How does a small helical protein hold a surface that is oily in one place and charged in the next? That is the problem posed by this site on a glyoxalase from Alphaproteobacteria. Its helices offer alanines and leucines that favor greasy partners, but arginines and aspartates sit among them, and a charged group left without a partner is costly. Beside the helices lie the edge of a strand and loops rich in glycine and proline, where exposed backbone can accept or donate hydrogen bonds.

The target's sequence: MAETFLYLTLGINDVTRAARFYDAALAPLGLVRRATKDTEIGYAHPSDRRARLWITLPHDGNPATVGNGSMPALIAPSKDAVQAFHRTALLAGGTDEGAPGLRPYGPGFYAAFVRDPDGNKVSAVHEGTTDSGD

The binder is a 67-residue helical minibinder, which starts as: GEEEEKELIEIVRFLFEQAKKLGDAKEKFEKAKKRLKDLEKEGAEEMEFLAVINEVAAEFARAEAAQ

A model of the two together, with the target as the first chain:
């Protein structure tokens, strides 16, 4: 089946600060740095053929801003990974936007939501079979 | 800074406790704890602590593939 996204890019305003956040938050999801450059860093699962999530200083030199309503949803391999994503994101300077828990977006949709230090909203989601109380 | 370093150390410790749940983290957890203590004693740069985090991320990916 064809891939829908080649990659996604999120604008940030401080590469070191953003790297600290994303290095930590993405680790429980198994995402590693694939590329490290002066103005941008790319993350992917080691099995990916390319970086899938980029954090970058905007190319036009203006401050990064957040598109209201934009939110990438990252794949989490387990509920434990969703919980660890949320905890590490908060420890690394993120903001709580929704504690780990079930959401009414399909069977077993277990998610957590945070904002990075630049205000980008990001989620980690585990889609699995769970009991009806989830 | 020193506050960010403390945050990174706390993050690494938390990540290894989570990796321990994956069943192959015991030996790597002990090695990481020793490496963190060595880095703290040496007054290492933030970049070196971030490298430890990236190594832990690779362990999560490897453990997930094995299961």
């Amino acid at each position: 089946m064809a891939e829908t996204f080649l990659y996604l890019t999120l604008g940030i305003n401080d590469v070191t600060r953003a790297a600290r956040f994303y290095d930590a938050a993405l680790a429980p999801l198994g995402l590693v740095r694939r590329a490290t450059k002066d103005t941008e860093i790319g993350y992917a699962h080691p099995s990916d053929r390319r970086a899938r999530l980029w954090i970058t200083l905007p190319h036009d030199g203006n401050p990064a801003t957040v598109g209201n309503g934009s939110m990438p949803a990252l794949i989490a391999p387990s509920k434990d990974a969703v919980q660890a994503f949320h905890r590490t994101a908060l420890l690394a300077g993120g903001t709580d936007e929704g504690a780990p828990g079930l959401r009414p977006y399909g069977p077993g949709f277990y998610a957590a939501f945070v904002r990075d230090p630049d205000g980008n909203k990001v989620s980690a989601v585990h889609e699995g079979t769970t009991d009806s109380g989830d | 800074g020193e506050e960010e370093e403390k945050e990174l150390i706390e993050i690494v410790r938390f990540l290894f406790e989570q990796a321990k749940k994956l069943g192959d983290a015991k030996e790597k957890f002990e090695k990481a704890k020793k490496r963190l203590k060595d880095l703290e004693k040496e007054g290492a740069e933030e970049m070196e602590f971030l490298a430890v985090i990236n190594e832990v991320a690779a362990e999560f990916a490897r453990a997930e593939a094995a299961q």

Helix 1 and helix 3 of the binder make the contacts. Helix 1 lies over the target's Ala24, Ala84, Arg87, Thr88 and Leu91. Helix 3 runs past Arg20, Asp23, Ala27 and Arg33 towards the loops at Gly30, Pro46 and Pro77. Each variant below is built on the running best, and its swaps are kept only if it ranks higher. Both the structures and the verdicts come from a model's computed view of the interface; nothing here has been measured.

### Variant 1: positions 7, 14 and 57

What happens with asparagine in place of Glu7 and leucine in place of Phe14, both on helix 1, plus glutamate in place of Ala57 on helix 3?

The modelled interface deteriorates, and the running best stays as it is. Before the swaps, Phe14 packs against the target's Ala84, Arg87 and Thr88, Ala57 rests on Ala27, and Glu7 only grazes Leu91. The variant has no reliable pose, so its new contacts can't be read. One likely problem is a charged Glu57 facing the target's nonpolar Ala27, though the three swaps can't be separated.

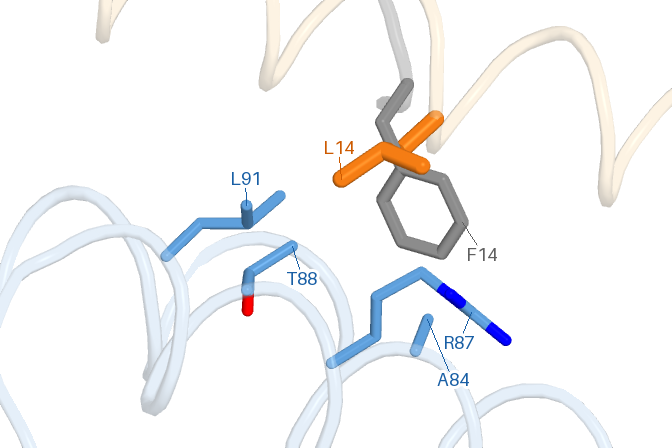
Leucine in place of Phe14, with the old side chain in gray, the new one in orange and the target's Ala84, Arg87, Thr88 and Leu91 in blue. Each close-up shows one of several predicted models, with close polar atoms joined by dashes; the description keeps to bonds found in a majority of the models.

### Variant 2: positions 46, 53 and 54

On helix 3, what do aspartate in place of Glu46, leucine in place of Ile53 and leucine in place of Asn54 do together?

Predicted binding is weaker, and none of the three is kept. In the running best, Glu46 forms a salt bridge with the target's Arg20, Ile53 packs on Asp23, and the side chain of Asn54 hydrogen-bonds to the backbone of Arg33. Leucine can't make that hydrogen bond, which probably contributes. The model doesn't place the variant with confidence, so the share of each swap stays unknown.

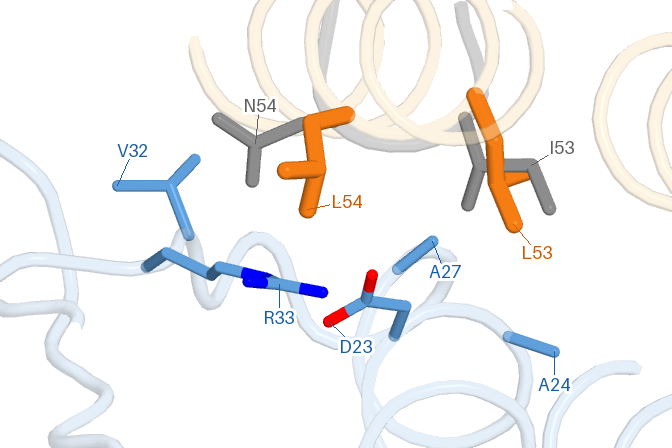
Leucines in place of Ile53 and Asn54, laid onto the earlier pose near the target's Asp23, Ala24, Ala27, Val32 and Arg33.

### Variant 3: position 61

Would leucine in place of Ala61, near the end of helix 3, make better use of the loops it faces?

The modelled interface deteriorates with this single swap, so Ala61 stays. Alanine sits against the target's Gly30 and Pro46. Leucine is much bulkier, and the likely reason is that there is little room for it here, although the variant's own pose is too uncertain to show a clash.

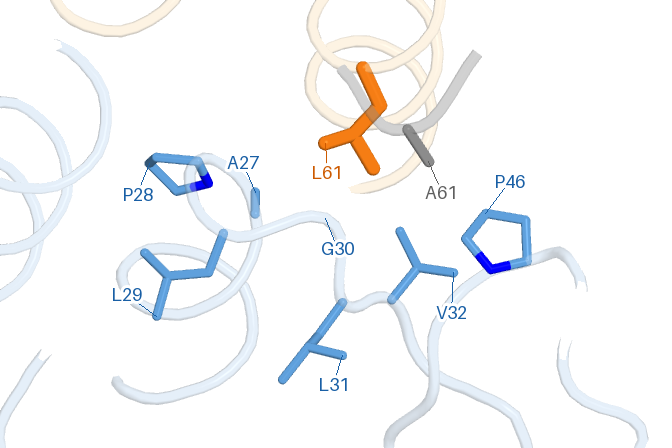
Leucine in place of Ala61, beside the target's Ala27, Pro28, Leu29, Gly30, Leu31, Val32 and Pro46.

### Variant 4: position 64

What if glutamine takes the place of Glu64, trading a charge for a neutral amide of about the same size?

Predicted binding is stronger, and Gln64 joins the running best. Glu64 packs on the target's Pro77. Gln64 keeps that contact and adds a side-chain hydrogen bond to the backbone of Pro28, which plausibly accounts for the gain. On helix 1, Gln18 loses its contact with Ala84, evidently a tolerable price.

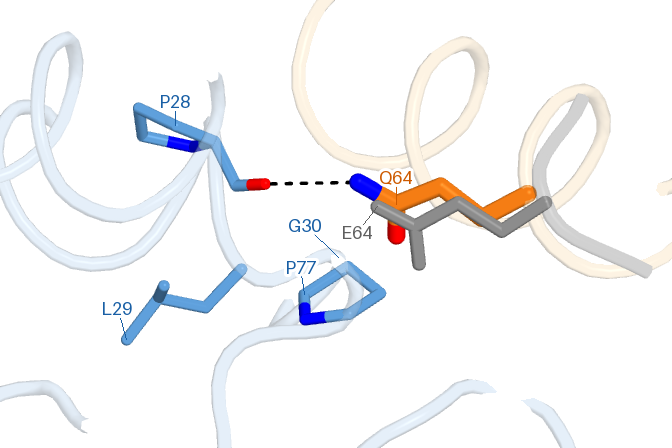
Glutamine in place of Glu64, near the target's Pro28, Leu29, Gly30 and Pro77.

### Variant 5: positions 47, 54 and 60

How does helix 3 fare with tyrosine in place of Met47, leucine in place of Asn54 and lysine in place of Phe60?

The modelled interface deteriorates badly, and the running best is unchanged. Met47 has only slight contact with the target's Thr16 and Arg33, but Asn54 holds the backbone of Arg33 and Phe60 packs on Ala27 and Pro28. Lysine puts a charge where a nonpolar ring was, a probable part of the loss. No trustworthy pose shows what the new side chains do.

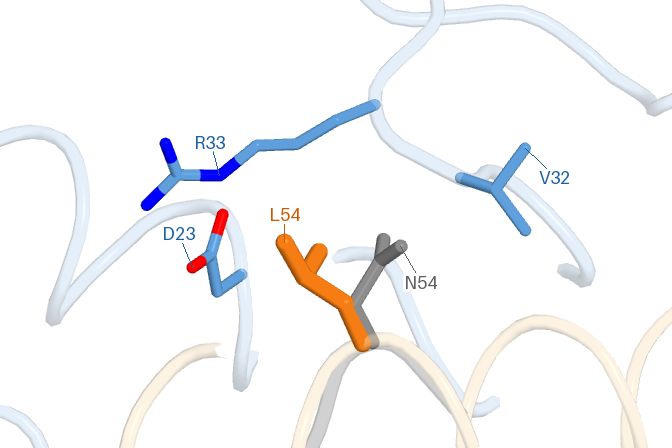
Leucine in place of Asn54, laid onto the earlier pose near the target's Asp23, Val32 and Arg33.

### Variant 6: positions 54 and 60

What if Met47 is left alone, with only leucine in place of Asn54 and lysine in place of Phe60?

Predicted binding is still weaker than for the running best, though the drop is smaller than in the previous variant. That comparison suggests Tyr47 did harm of its own. The remaining pair again puts at risk the hydrogen bond to Arg33 and the nonpolar packing on Ala27 and Pro28. Which of the two matters more can't be told.

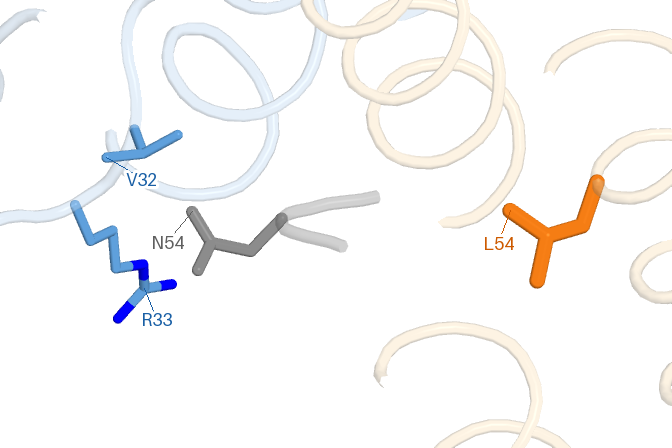
Leucine in place of Asn54, laid onto the earlier pose beside the target's Val32 and Arg33.

### Variant 7: positions 11 and 60

What do glutamate in place of Ile11 on helix 1 and tryptophan in place of Phe60 on helix 3 do?

The modelled interface becomes far worse, and neither swap is kept. Ile11 packs among the target's Ala24, Leu91 and Ala92, an oily patch where a negative charge is probably unwelcome. Trp60 keeps an aromatic ring but is larger than phenylalanine. With both changed and no dependable pose, the blame can't be divided.

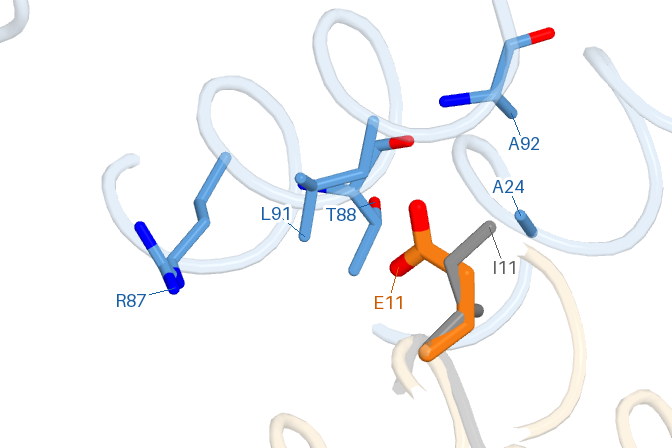
Glutamate in place of Ile11, near the target's Ala24, Arg87, Thr88, Leu91 and Ala92.

### Variant 8: position 14

Does it matter if tyrosine takes the place of Phe14 on helix 1?

Hardly: predicted binding is about the same, and the running best keeps Phe14. Both side chains pack on the target's Ala84, Arg87 and Thr88. The ring is common to both, so it probably does most of the work, and the added hydroxyl makes little difference.

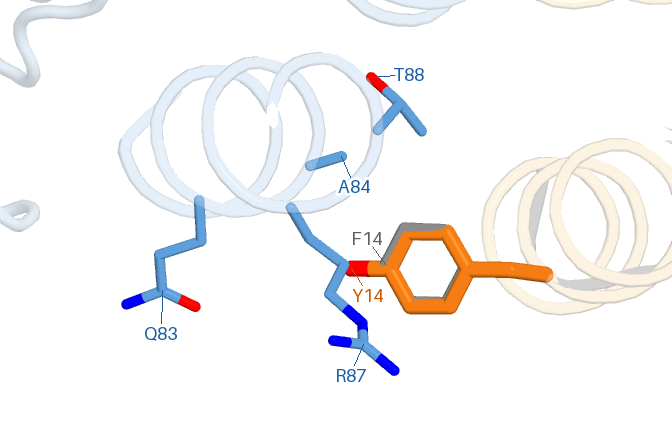
Tyrosine in place of Phe14, with the target's Gln83, Ala84, Arg87 and Thr88.

### Variant 9: positions 54 and 60

Can helix 3 carry two tyrosines, one in place of Asn54 and one in place of Phe60?

Predicted binding is weaker, and both original residues stay. Asn54 is the residue that hydrogen-bonds to the backbone of the target's Arg33, while Phe60 covers Ala27 and Pro28. Tyrosine is far bulkier than asparagine, which may upset the fit at 54. The pose is too unsure to confirm this.

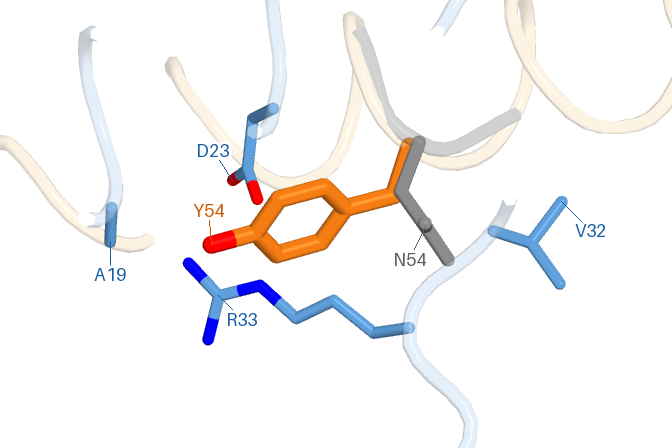
Tyrosine in place of Asn54, laid onto the earlier pose near the target's Ala19, Asp23, Val32 and Arg33.

### Variant 10: position 60

What does tyrosine in place of Phe60 do by itself?

The modelled interface deteriorates sharply, more than when Tyr54 came with it, and Phe60 remains. Phe60 packs on the target's Ala27 and Pro28, and tyrosine differs from it only by a polar hydroxyl. So small a change gives no obvious reason for so large a drop, and the contacts don't supply one.

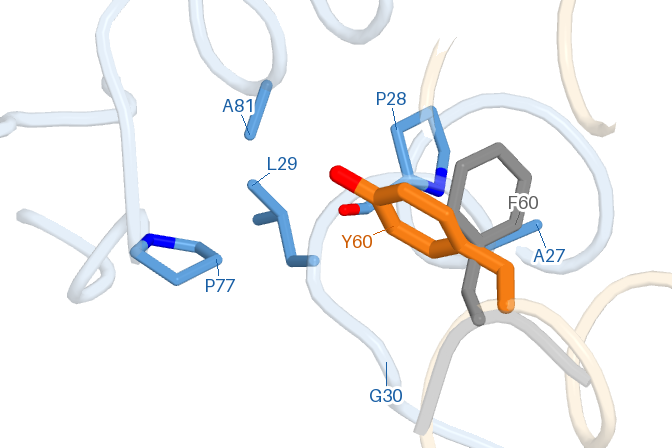
Tyrosine in place of Phe60, laid onto the earlier pose near the target's Ala27, Pro28, Leu29, Gly30, Pro77 and Ala81.

### Variant 11: positions 14, 44 and 54

How do tyrosine in place of Phe14, aspartate in place of Ala44 in a loop, and leucine in place of Asn54 work together?

Predicted binding is much weaker, and the running best holds. Tyr14 is neutral when tested alone, so suspicion shifts to the other two or to the combination. Ala44 has no steady contact with the target, whereas Leu54 can't replace the side-chain hydrogen bond to Arg33's backbone, a likely factor.

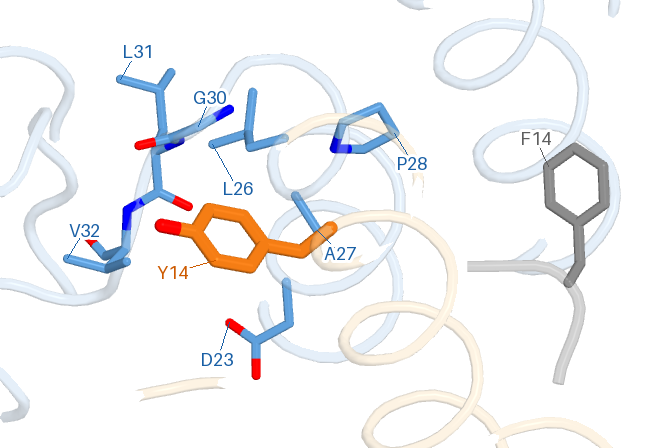
Tyrosine in place of Phe14, laid onto the earlier pose, with the target's Asp23, Leu26, Ala27, Pro28, Gly30, Leu31 and Val32 drawn.

### Variant 12: positions 8 and 53

Do glutamate in place of Leu8 on helix 1 and histidine in place of Ile53 on helix 3 suit their charged neighbors?

The modelled interface deteriorates greatly, so Leu8 and Ile53 stay. Leu8 packs on the target's Arg20 and Ile53 on Asp23. On charge alone, an acid near Arg20 looks reasonable, yet the pair fails. The contacts don't explain why, since the variant has no settled pose.

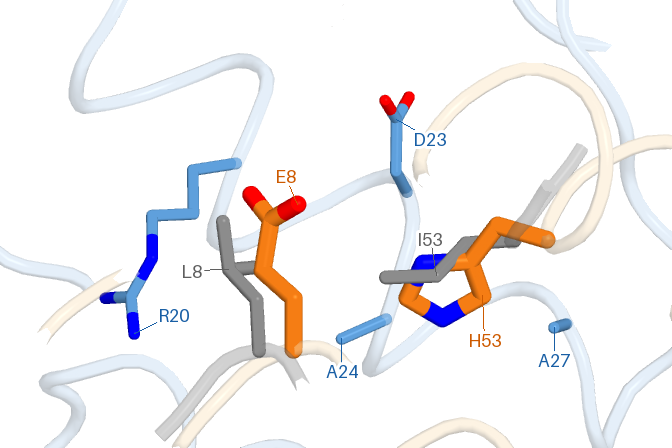
Glutamate in place of Leu8 and histidine in place of Ile53, near the target's Arg20, Asp23, Ala24 and Ala27.

### Variant 13: positions 10 and 53

What about glutamine in place of Glu10 on helix 1, with arginine in place of Ile53 on helix 3?

Predicted binding is far weaker, and neither swap is adopted. Glu10 packs on the target's Leu91, and Ile53 on Asp23. Arginine has the opposite charge to Asp23, but that match brings no visible benefit. The result stays unexplained, and the two swaps can't be told apart.

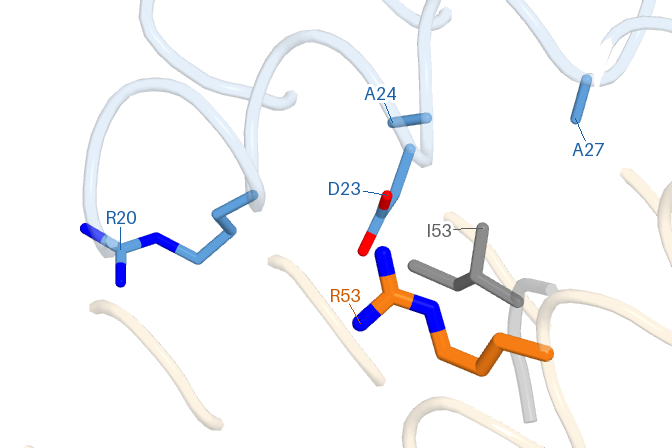
Arginine in place of Ile53, near the target's Arg20, Asp23, Ala24 and Ala27.

### Variant 14: positions 10 and 46

What follows from leucine in place of Glu10 and glutamine in place of Glu46?

The modelled interface is much worse, and both glutamates stay. Glu46 forms the salt bridge with the target's Arg20. Glutamine has no charge and can't form one, a probable contributor. Leu10 might have suited Leu91, but any benefit is hidden in the joint result.

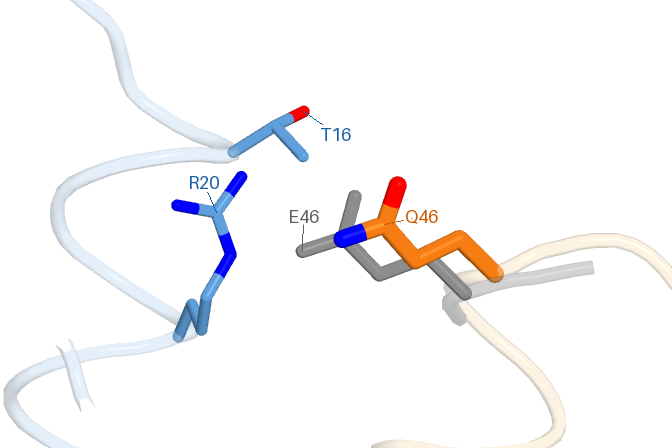
Glutamine in place of Glu46, laid onto the earlier pose beside the target's Thr16 and Arg20.

### Variant 15: positions 12, 14 and 47

What do leucine in place of Val12, tyrosine in place of Phe14 and glutamate in place of Met47 achieve together?

Predicted binding is far stronger, and all three swaps enter the running best. Tyr14 keeps the contacts of Phe14, while Leu12 and Glu47 have no steady contact with the target. The changes appear elsewhere: Glu46 now packs on Arg20 as well as pairing with it, Leu50 gains Asp23, and Ala61 gains His45, while Leu15 loses Ala27. Since Tyr14 alone was neutral, the gain probably needs Leu12, Glu47 or the combination; the contacts don't say which.

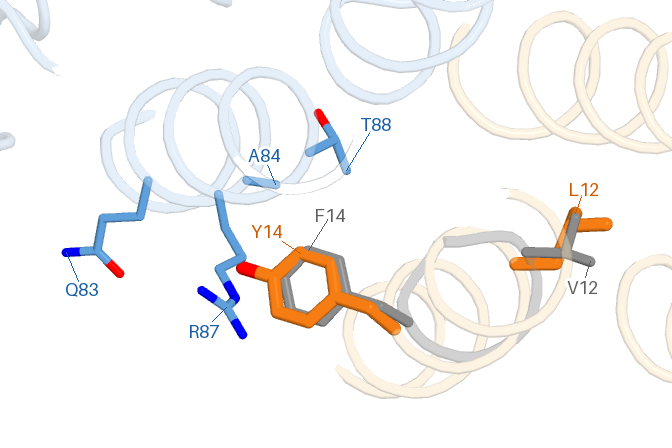
Leucine in place of Val12 and tyrosine in place of Phe14, near the target's Gln83, Ala84, Arg87 and Thr88.

### Variant 16: positions 46 and 50

Can helix 3 take valine in place of Glu46 and phenylalanine in place of Leu50?

The modelled interface deteriorates severely, and the running best is untouched. Glu46 both packs on and pairs with the target's Arg20, and Leu50 packs on Arg20 and Asp23. Valine has no charge to offer Arg20, which likely hurts. Whether Phe50 adds to the damage is unclear.

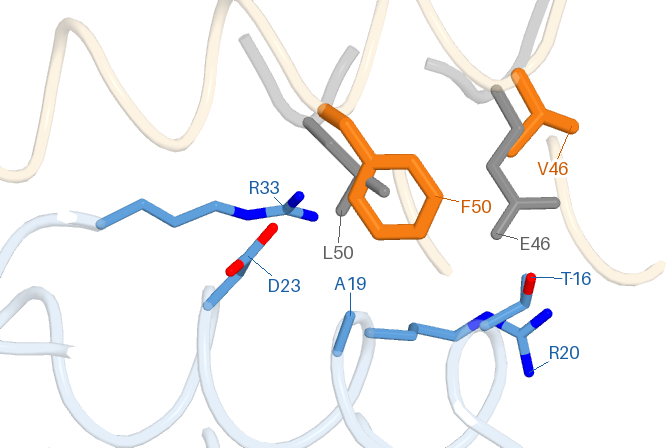
Valine in place of Glu46 and phenylalanine in place of Leu50, near the target's Thr16, Ala19, Arg20, Asp23 and Arg33.

### Variant 17: positions 54 and 60

What if glutamine takes the place of Asn54 while tyrosine takes the place of Phe60?

Predicted binding is stronger, and both swaps are carried forward. Gln54 keeps the side-chain hydrogen bond to the backbone of the target's Arg33 and adds one to Asp23, a plausible source of the gain. Tyr60 still packs on Pro28. The same tyrosine did badly alone in an earlier background, so its effect seems to depend on its surroundings.

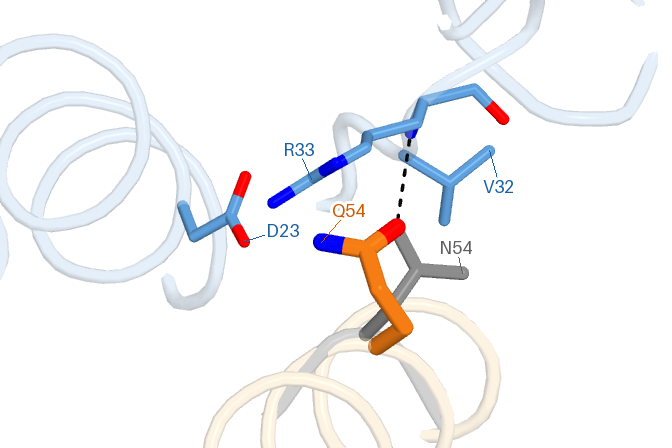
Glutamine in place of Asn54, near the target's Asp23, Val32 and Arg33.

### Variant 18: positions 53 and 54

What do methionine in place of Ile53 and tyrosine in place of Gln54 do?

The modelled interface deteriorates badly, and the running best stands. Met53 packs on the target's Arg20 and Asp23, but Tyr54 scarcely meets Asp23 and Arg33, and both hydrogen bonds of Gln54 are gone, probably a major cost. Lys21 also loses Asp80, and Leu50 loses Asp23. New contacts from Leu8 to Arg20 and from Tyr60 to Ala27 don't make up for it.

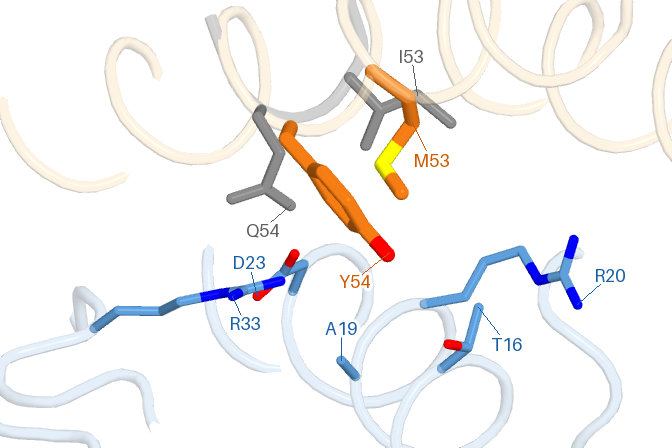
Methionine in place of Ile53 and tyrosine in place of Gln54, with the old binder laid onto the new pose near the target's Thr16, Ala19, Arg20, Asp23 and Arg33.

### What this target wants from a binder

The best design overall is the one from variant 17, predicted to bind far more strongly than the start. It carries Leu12, Tyr14, Glu47, Gln54, Tyr60 and Gln64: GEEEEKELIEILRYLFEQAKKLGDAKEKFEKAKKRLKDLEKEGAEEEEFLAVIQEVAAEYARAQAAQ

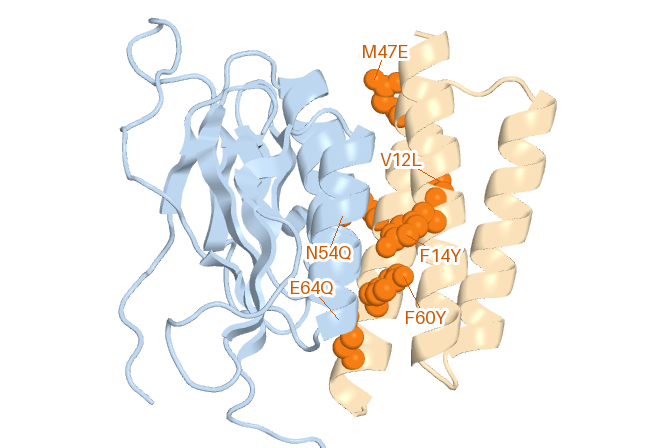
The whole final complex, with the target in pale blue, the binder in pale orange and the side chains that differ from the start as orange spheres.

On helix 1, the predictions favor an aromatic ring at 14, against the target's Ala84, Arg87 and Thr88, where phenylalanine and tyrosine do equally well alone. They also favor an oily residue at 11, over Ala24, Leu91 and Ala92; glutamate there was tried only alongside another swap.

On helix 3, they favor glutamate at 46 to pair with Arg20, since every variant that replaces it does worse, though always in company. Position 54 wants an amide that can reach the backbone of Arg33, and glutamine, which also reaches Asp23, looks best. Leucine and tyrosine there appear only in losing combinations. Isoleucine at 53 is likewise never replaced with success, even by a residue of opposite charge to Asp23.

Near the loops, the clearest lessons come from single swaps: keep 61 small, beside Gly30 and Pro46, and use glutamine at 64 to hydrogen-bond to the backbone of Pro28. Position 60 calls for an aromatic residue over Pro28, but the choice depends on the rest of the design. What to avoid, on these predictions, is charge on the oily patches, bulk against the glycine and proline loop, and the loss of a polar partner for Arg20 or Arg33.